# Mutating a minibinder against a Demequina toxin

The target is a toxin from Demequina, possibly a single domain of it.

Target sequence: MPIHWTPSADKHGIPRDEVLYAITHATVERQWPPAREGHAIVPRLYVGPSRLGTLEVLAEVGEGSVVIFHAMRLRTSTQTRLNEEGGNQP

Starting binder sequence: MSDAEVRRVLRTLSPYERLLVAVFFRILRRLTPGGPSPEAQRRILRSAAEYILRERAERAAAQ

Structure prediction before any mutation:
Amino acid sequence: MPIHWTPSADKHGIPRDEVLYAITHATVERQWPPAREGHAIVPRLYVGPSRLGTLEVLAEVGEGSVVIFHAMRLRTSTQTRLNEEGGNQP
Amino acid sequence: MSDAEVRRVLRTLSPYERLLVAVFFRILRRLTPGGPSPEAQRRILRSAAEYILRERAERAAAQ
Repeated sequence: MPIHWTPSADKHGIPRDEVLYAITHATVERQWPPAREGHAIVPRLYVGPSRLGTLEVLAEVGEGSVVIFHAMRLRTSTQTRLNEEGGNQP
Repeated sequence: MSDAEVRRVLRTLSPYERLLVAVFFRILRRLTPGGPSPEAQRRILRSAAEYILRERAERAAAQ
């Protein structure tokens, strides 16, 4: 299963090993944006620890590939929306 | 790729490569709510080993 990185995943300077660590240890994992079902490929949000603090990571998780396209320190706006939407989702 | 070769690759992973494998298992866990079968685990480990060898070969060729 290939893991691909877009330029936007690198934009905020988060080292890739920290991104992978955050995904593996994420305490939040859910469809993002929320409230959409039935899509074949839907971005997944991971919120997890790193040496740089808590990260937010977005990836498209498909049938045999992962495309990581966003990674940065967790924003307050993201945390607020997570609180409103109820955390983890399948 | 033989089971012995898979084990050899997985014994020689760098710290970064260990994280790649961990991500594969995180994704597998989501796709198998009751836990992956032993067969599924073997398939993902073989896939991971193959991916790691390709990544190593590409890095070597780029140098």

All structures and binding effects described here are a model's predictions, presumably reasonable but not measured.

## 1. Y16W + F24M

Both positions lay on the binder's second helix. Y16 rested against target R16, D17 and L20, and F24 against target M1 and I3. The mutant came out behind the starting design in the prediction.

W16 kept the tyrosine's partners, but M24 reached only target M1, and binder I27 lost target V61. Binder R26 gained a hydrogen bond to the backbone of target I23. Thinner hydrophobic packing may explain the setback, although neither mutation was tested alone.

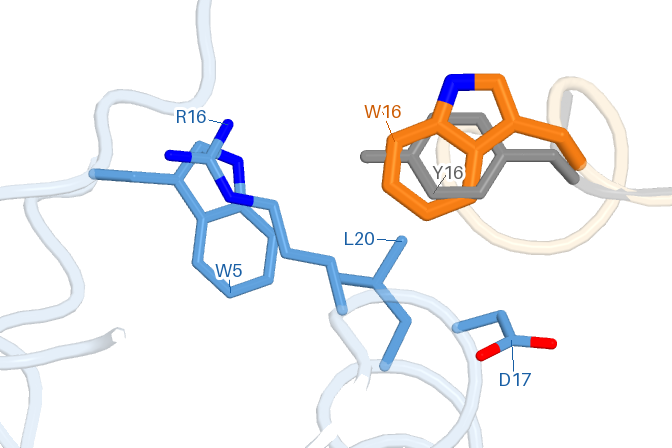
Y16W beside target R16, D17 and L20, with the old side chain gray, the new one orange and target residues blue. Each close-up shows one of several predicted models, with close polar atoms joined by dashes; the text follows the consensus of the predictions, so the two can differ.

## 2. Y16T + S47W

Binder Y16 covered target R16, D17 and L20, while S47, on the third helix, hydrogen-bonded to the backbone of target M1. The calculation strongly disfavored this pair.

The model could not place the mutant reliably, leaving no contacts to interpret. Threonine offers much less surface than tyrosine, and tryptophan needs far more room than serine, so either change could have spoiled the fit.

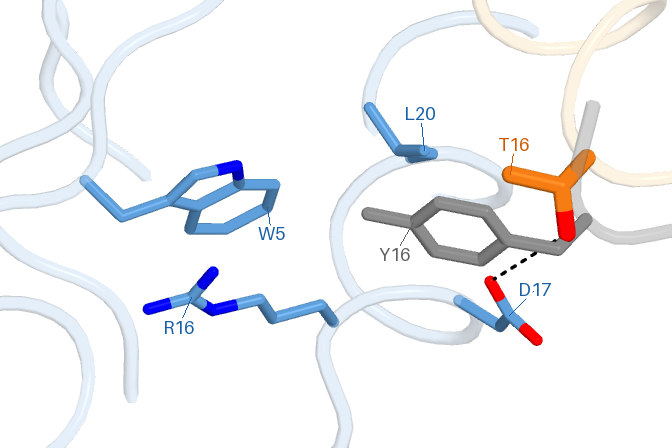
Y16T near target W5, R16, D17 and L20.

## 3. I27E + R29H

On the second helix, binder I27 sat among target M1, V61 and V66, and binder R29 only grazed target T24. Predicted affinity decreased sharply.

E27 kept target V61 and hydrogen-bonded to Y46, but left M1 and V66 and lay near the target's negatively charged E29. H29 made no lasting contact, and binder V23 lost target L20 and I23. Putting a carboxylate into a hydrophobic patch, close to another acid, was probably costly.

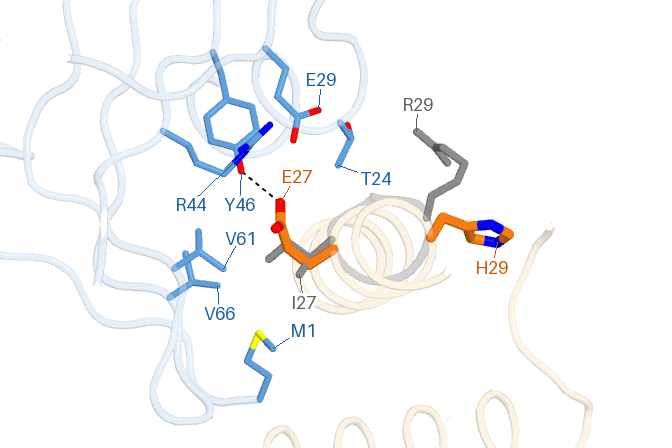
I27E + R29H with target M1, T24, E29, Y46, V61 and V66.

## 4. R26Y + R30Y

These second-helix arginines both formed salt bridges with target E29. Binder R26 also touched target A26 and hydrogen-bonded to the backbone of T24 and A26, while binder R30 lay against the like-charged target R44. The predicted effect was strongly negative.

No dependable binding arrangement emerged. Tyrosines cannot form salt bridges, so the acidic target E29 presumably lost its charge partners.

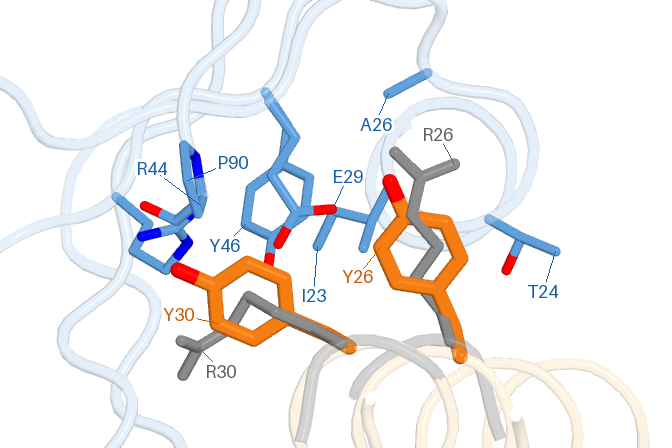
R26Y + R30Y, laid onto the earlier design's pose, near target T24, A26, E29 and R44.

## 5. L19F + V23Y

Binder L19 touched target D17, L20 and Y21. One helical turn along, binder V23 met target I3, L20 and I23. This mutant fell far behind in the prediction.

Its position on the target was uncertain. The added rings may have been hard to accommodate together, or the tyrosine hydroxyl may have lacked a partner among the hydrophobic residues.

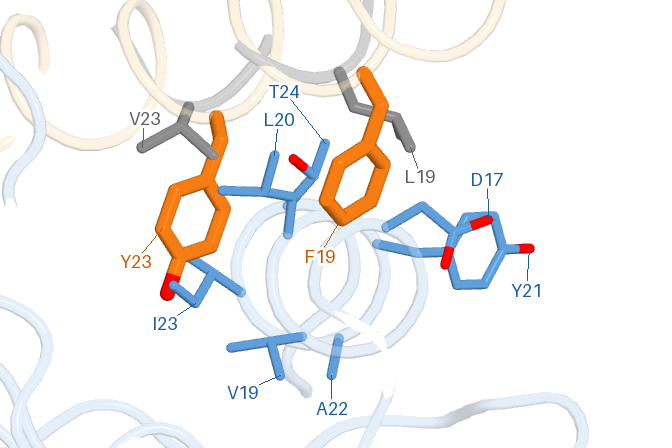
L19F + V23Y, laid onto the earlier design's pose, near target D17, L20, Y21 and I23.

## 6. Y16N + I44G

Binder Y16 leaned on target R16, D17 and L20, whereas I44, on the third helix, just brushed target M1. The calculation disfavored the mutant by a wide margin.

The model found no convincing complex. Asparagine lacks tyrosine's broad face, and glycine tends to destabilize helices, so the damage could have come through the interface or the binder's own fold.

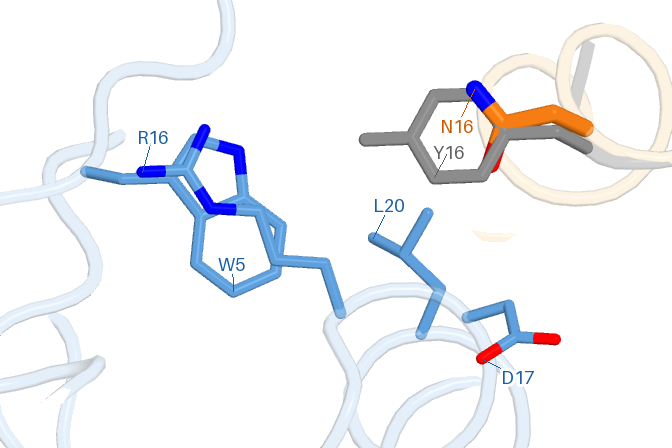
Y16N alongside target W5, R16, D17 and L20.

## 7. L19H + F24Q

Binder L19 contacted target D17, L20 and Y21, and binder F24 covered target M1 and I3. With both made more polar, predicted affinity decreased steeply.

H19 retained the leucine's neighbors. Q24 touched target M1 and hydrogen-bonded to its backbone, and binder L28 also reached M1. However, position 24 lost target I3, binder I27 lost V61, and binder R26 stopped resting on A26. The new hydrogen bond apparently did not repay the cost of burying polar groups and loosening the packing.

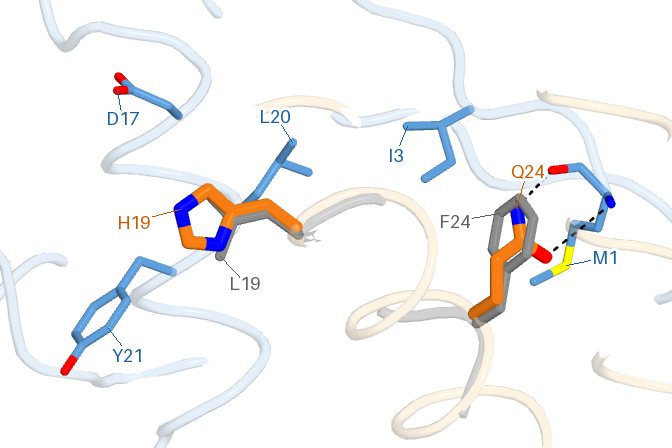
L19H + F24Q with target M1, I3, D17, L20 and Y21.

## 8. Y16V + R26F

Binder Y16 lay over target R16, D17 and L20. Binder R26 paired with target E29 and bonded to the backbone at T24 and A26. The mutant came out well behind the best design so far in the prediction.

It could not be docked with confidence. Phenylalanine supplies neither arginine's charge nor its hydrogen-bond donors, a plausible cause, though the smaller valine may have contributed.

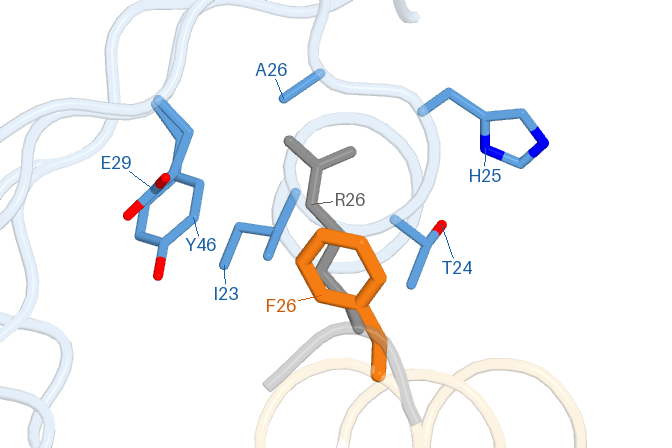
R26F near target T24, A26 and E29.

## 9. R26I + R29S

Binder R26 linked target E29 with the backbone of T24 and A26, while binder R29 only skimmed T24. Here the predicted effect was large and negative.

I26 merely rested on target T24, and S29 had no persistent partner. Binder R30 shifted its packing from target R44 to E29, binder A22 lost T24, and binder F24 lost I3. Because R29 had contributed little direct contact, losing the polar bonds of R26 was the likelier cause.

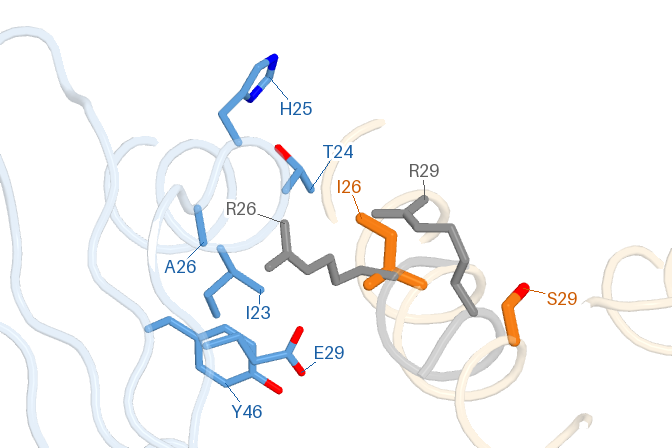
R26I + R29S beside target T24, A26 and E29.

## 10. R26L + I27K

Binder R26 made polar links to target T24, A26 and E29, and its neighbor I27 nestled against target M1, V61 and V66. The calculation heavily disfavored this combination.

L26 touched target I23 and Y46 but made no polar bonds. K27 kept target M1 and V61, lost V66, and reached E63, bonding to its backbone. Binder V23 traded target L20 and I23 for V66, and binder Y16 lost R16. The pair seemed to put a hydrocarbon where charge was useful and charge where a hydrocarbon fitted.

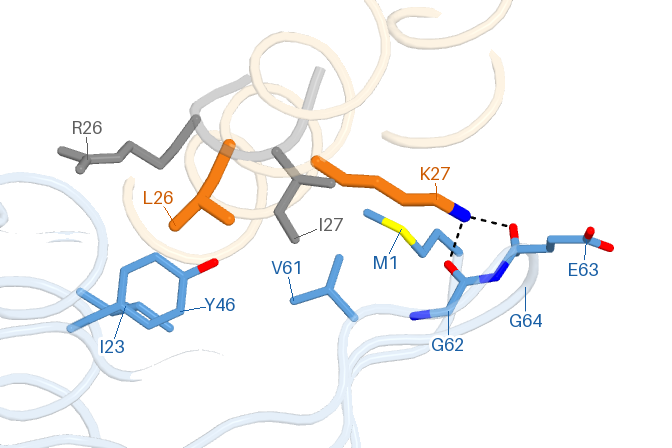
R26L + I27K among target M1, I23, Y46, V61 and E63.

## 11. Y16E + A49M

Binder Y16 sat against target R16, D17 and L20, while A49, on the third helix, had no regular contact with the target. A large decrease in predicted affinity followed.

The model settled on no reliable placement. Glutamate removed the ring and could have been repelled by target D17, despite the nearby positive R16. An indirect effect of methionine could not be excluded.

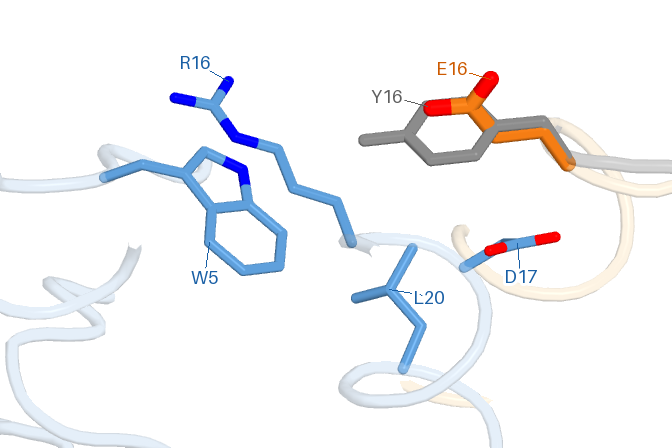
Y16E next to target W5, R16, D17 and L20.

## 12. V23F + S47N

Binder V23 faced target I3, L20 and I23, and binder S47 bonded to the backbone of target M1. The mutant came out ahead in the prediction and became the best design so far, so both mutations were carried forward.

F23 kept the valine's partners and extended to target V66, while N47 only brushed M1. Binder Y16 lost target R16, binder L20 lost target L20, and binder A22 lost T24. Fuller occupation of the hydrophobic patch probably outweighed these losses, although V23F was not isolated. Unlike the tyrosine tried here with L19F, phenylalanine brought no hydroxyl to bury.

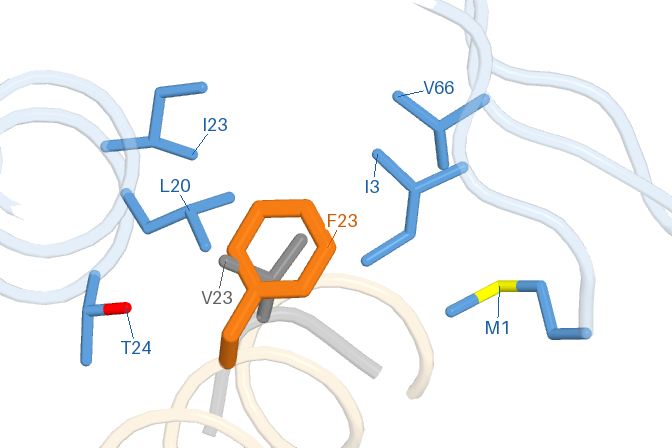
V23F among target I3, L20, I23 and V66.

## 13. Y16F + R30Y

In the updated binder, Y16 touched only target D17, and R30 lay against the positively charged target R44. The predicted effect of replacing them was markedly negative.

F16 contacted target D17 and L20, Y30 contacted target R44 and V61, and binder L20 regained target L20. With more packing and the charge repulsion gone, the contacts did not explain the result.

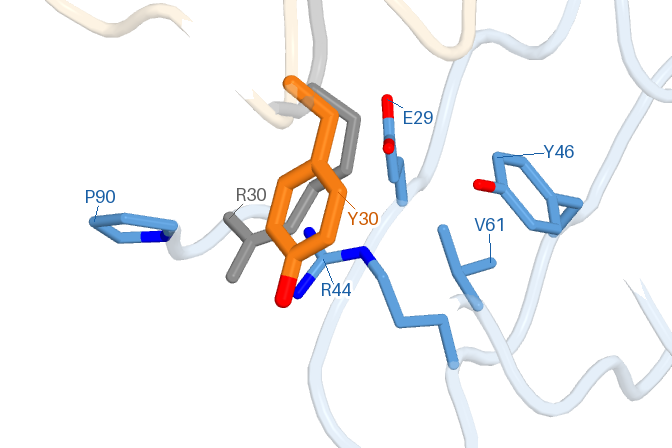
R30Y near target E29, R44, Y46 and V61.

## 14. L19M + L31N

Binder L19 met target D17, L20 and Y21. Farther along the second helix, L31 lightly touched target V61, G62 and E63. This pair was strongly disfavored by the calculation.

No trustworthy complex was obtained. Methionine is more flexible than leucine, and asparagine is polar and less suited to a helix, so either packing or helix stability may have suffered.

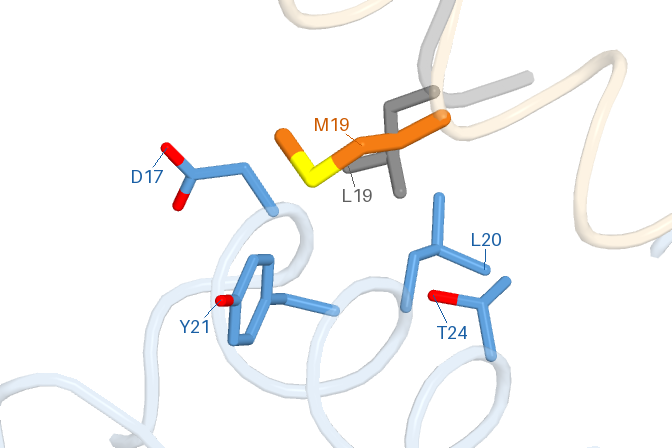
L19M beside target D17, L20, Y21 and T24.

## 15. I27L + Y51F

Binder I27 contacted target M1, V61 and V66, and Y51, on the third helix, lay on target P2 and I3. After these conservative changes, predicted affinity decreased substantially.

L27 held target M1 and V66 but lost V61, while F51 kept the tyrosine's partners. Isoleucine's branching may fit this patch better, or the tyrosine hydroxyl may matter, but such small contact changes hardly accounted for the size of the drop.

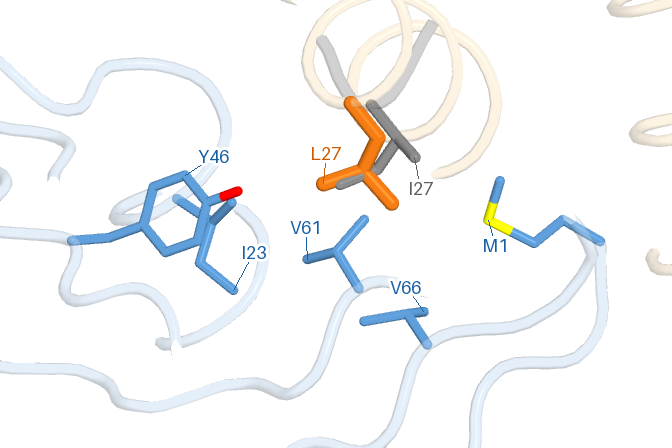
I27L with target M1, V61 and V66.

## 16. R30S + N47R

Binder R30 still pressed against the like-charged target R44, and binder N47 made only glancing contact with target M1. Predicted affinity increased, and the best design so far took on both mutations.

S30 hydrogen-bonded to target E29 and Y46, and R47 reached the backbone of target E63 with another hydrogen bond. Binder L31 settled onto target V61, though F23 lost V66. Replacing repulsion with hydrogen bonds plausibly helped, but the mutations' shares could not be separated. Tyrosine at 30 had also removed the charge, so serine's small size may have mattered.

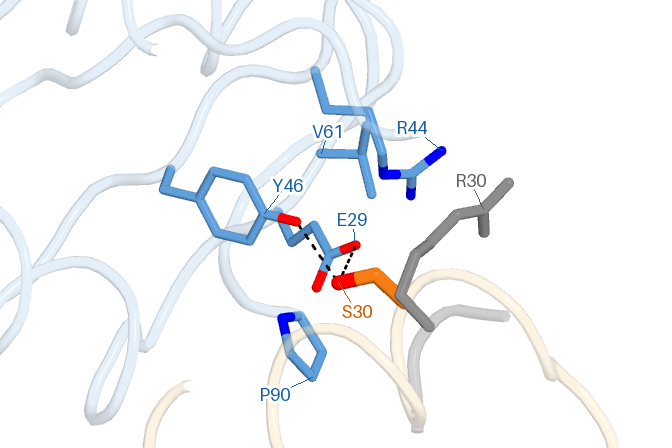
R30S near target E29, R44 and Y46.

## 17. Y16F + L19F

Binder Y16 touched target D17, and binder L19 now rested on target L20 and Y21. The mutant came out far behind the best design so far in the prediction.

F19 added target T24 to the leucine's partners, and binder R26 gained packing against A26, but F16 made no stable contact. The larger ring at 19 may have displaced that end of the helix, or the missing hydroxyl at 16 may have mattered.

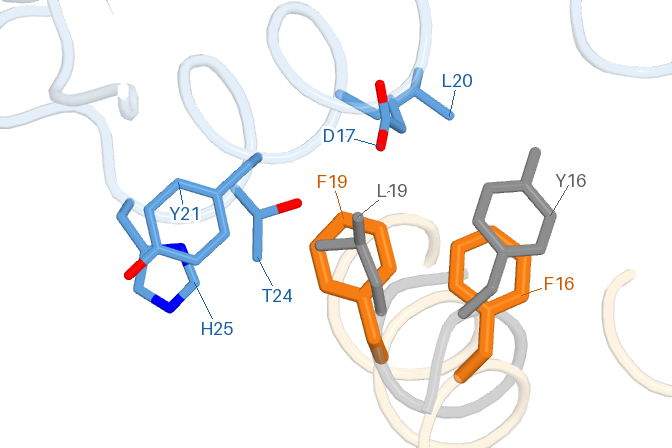
Y16F + L19F with target D17, L20, Y21 and T24.

## What the predictions favor against this target

The best design overall was mutant 16, which differed from the start by V23F + R30S + S47R. It came out far ahead of the starting design in the prediction, with a confidently modelled interface.

Final binder sequence: MSDAEVRRVLRTLSPYERLLVAFFFRILRSLTPGGPSPEAQRRILRRAAEYILRERAERAAAQ

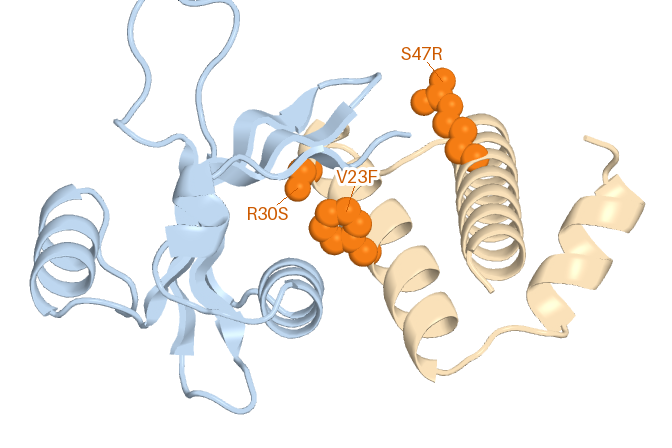
The whole final complex, with the target pale blue, the binder pale orange and side chains that differ from the start as orange spheres.

The predictions favored a hydrophobic face on the binder's second helix: L19 against target L20 and Y21, F23 against I3, L20 and I23, F24 against M1, I27 against M1, V61 and V66, and L31 against V61 and G62. Binder tyrosines flanked this face, Y16 at target D17 and Y51 at target I3.

Polar side chains were favored where they had specific partners. Binder R26 formed a salt bridge with target E29 and bonded to the backbone of I23. The small binder S30 bonded to target E29 and Y46, and the long binder R47 reached the backbone of target E63.

The calculations argued against charge at binder position 27, polar residues on the hydrophobic face, a bulky ring at 30, and any tested replacement of Y16, L19 or R26. Because every mutant carried a pair of changes, these preferences remain inferences, best supported where different pairings gave the same result.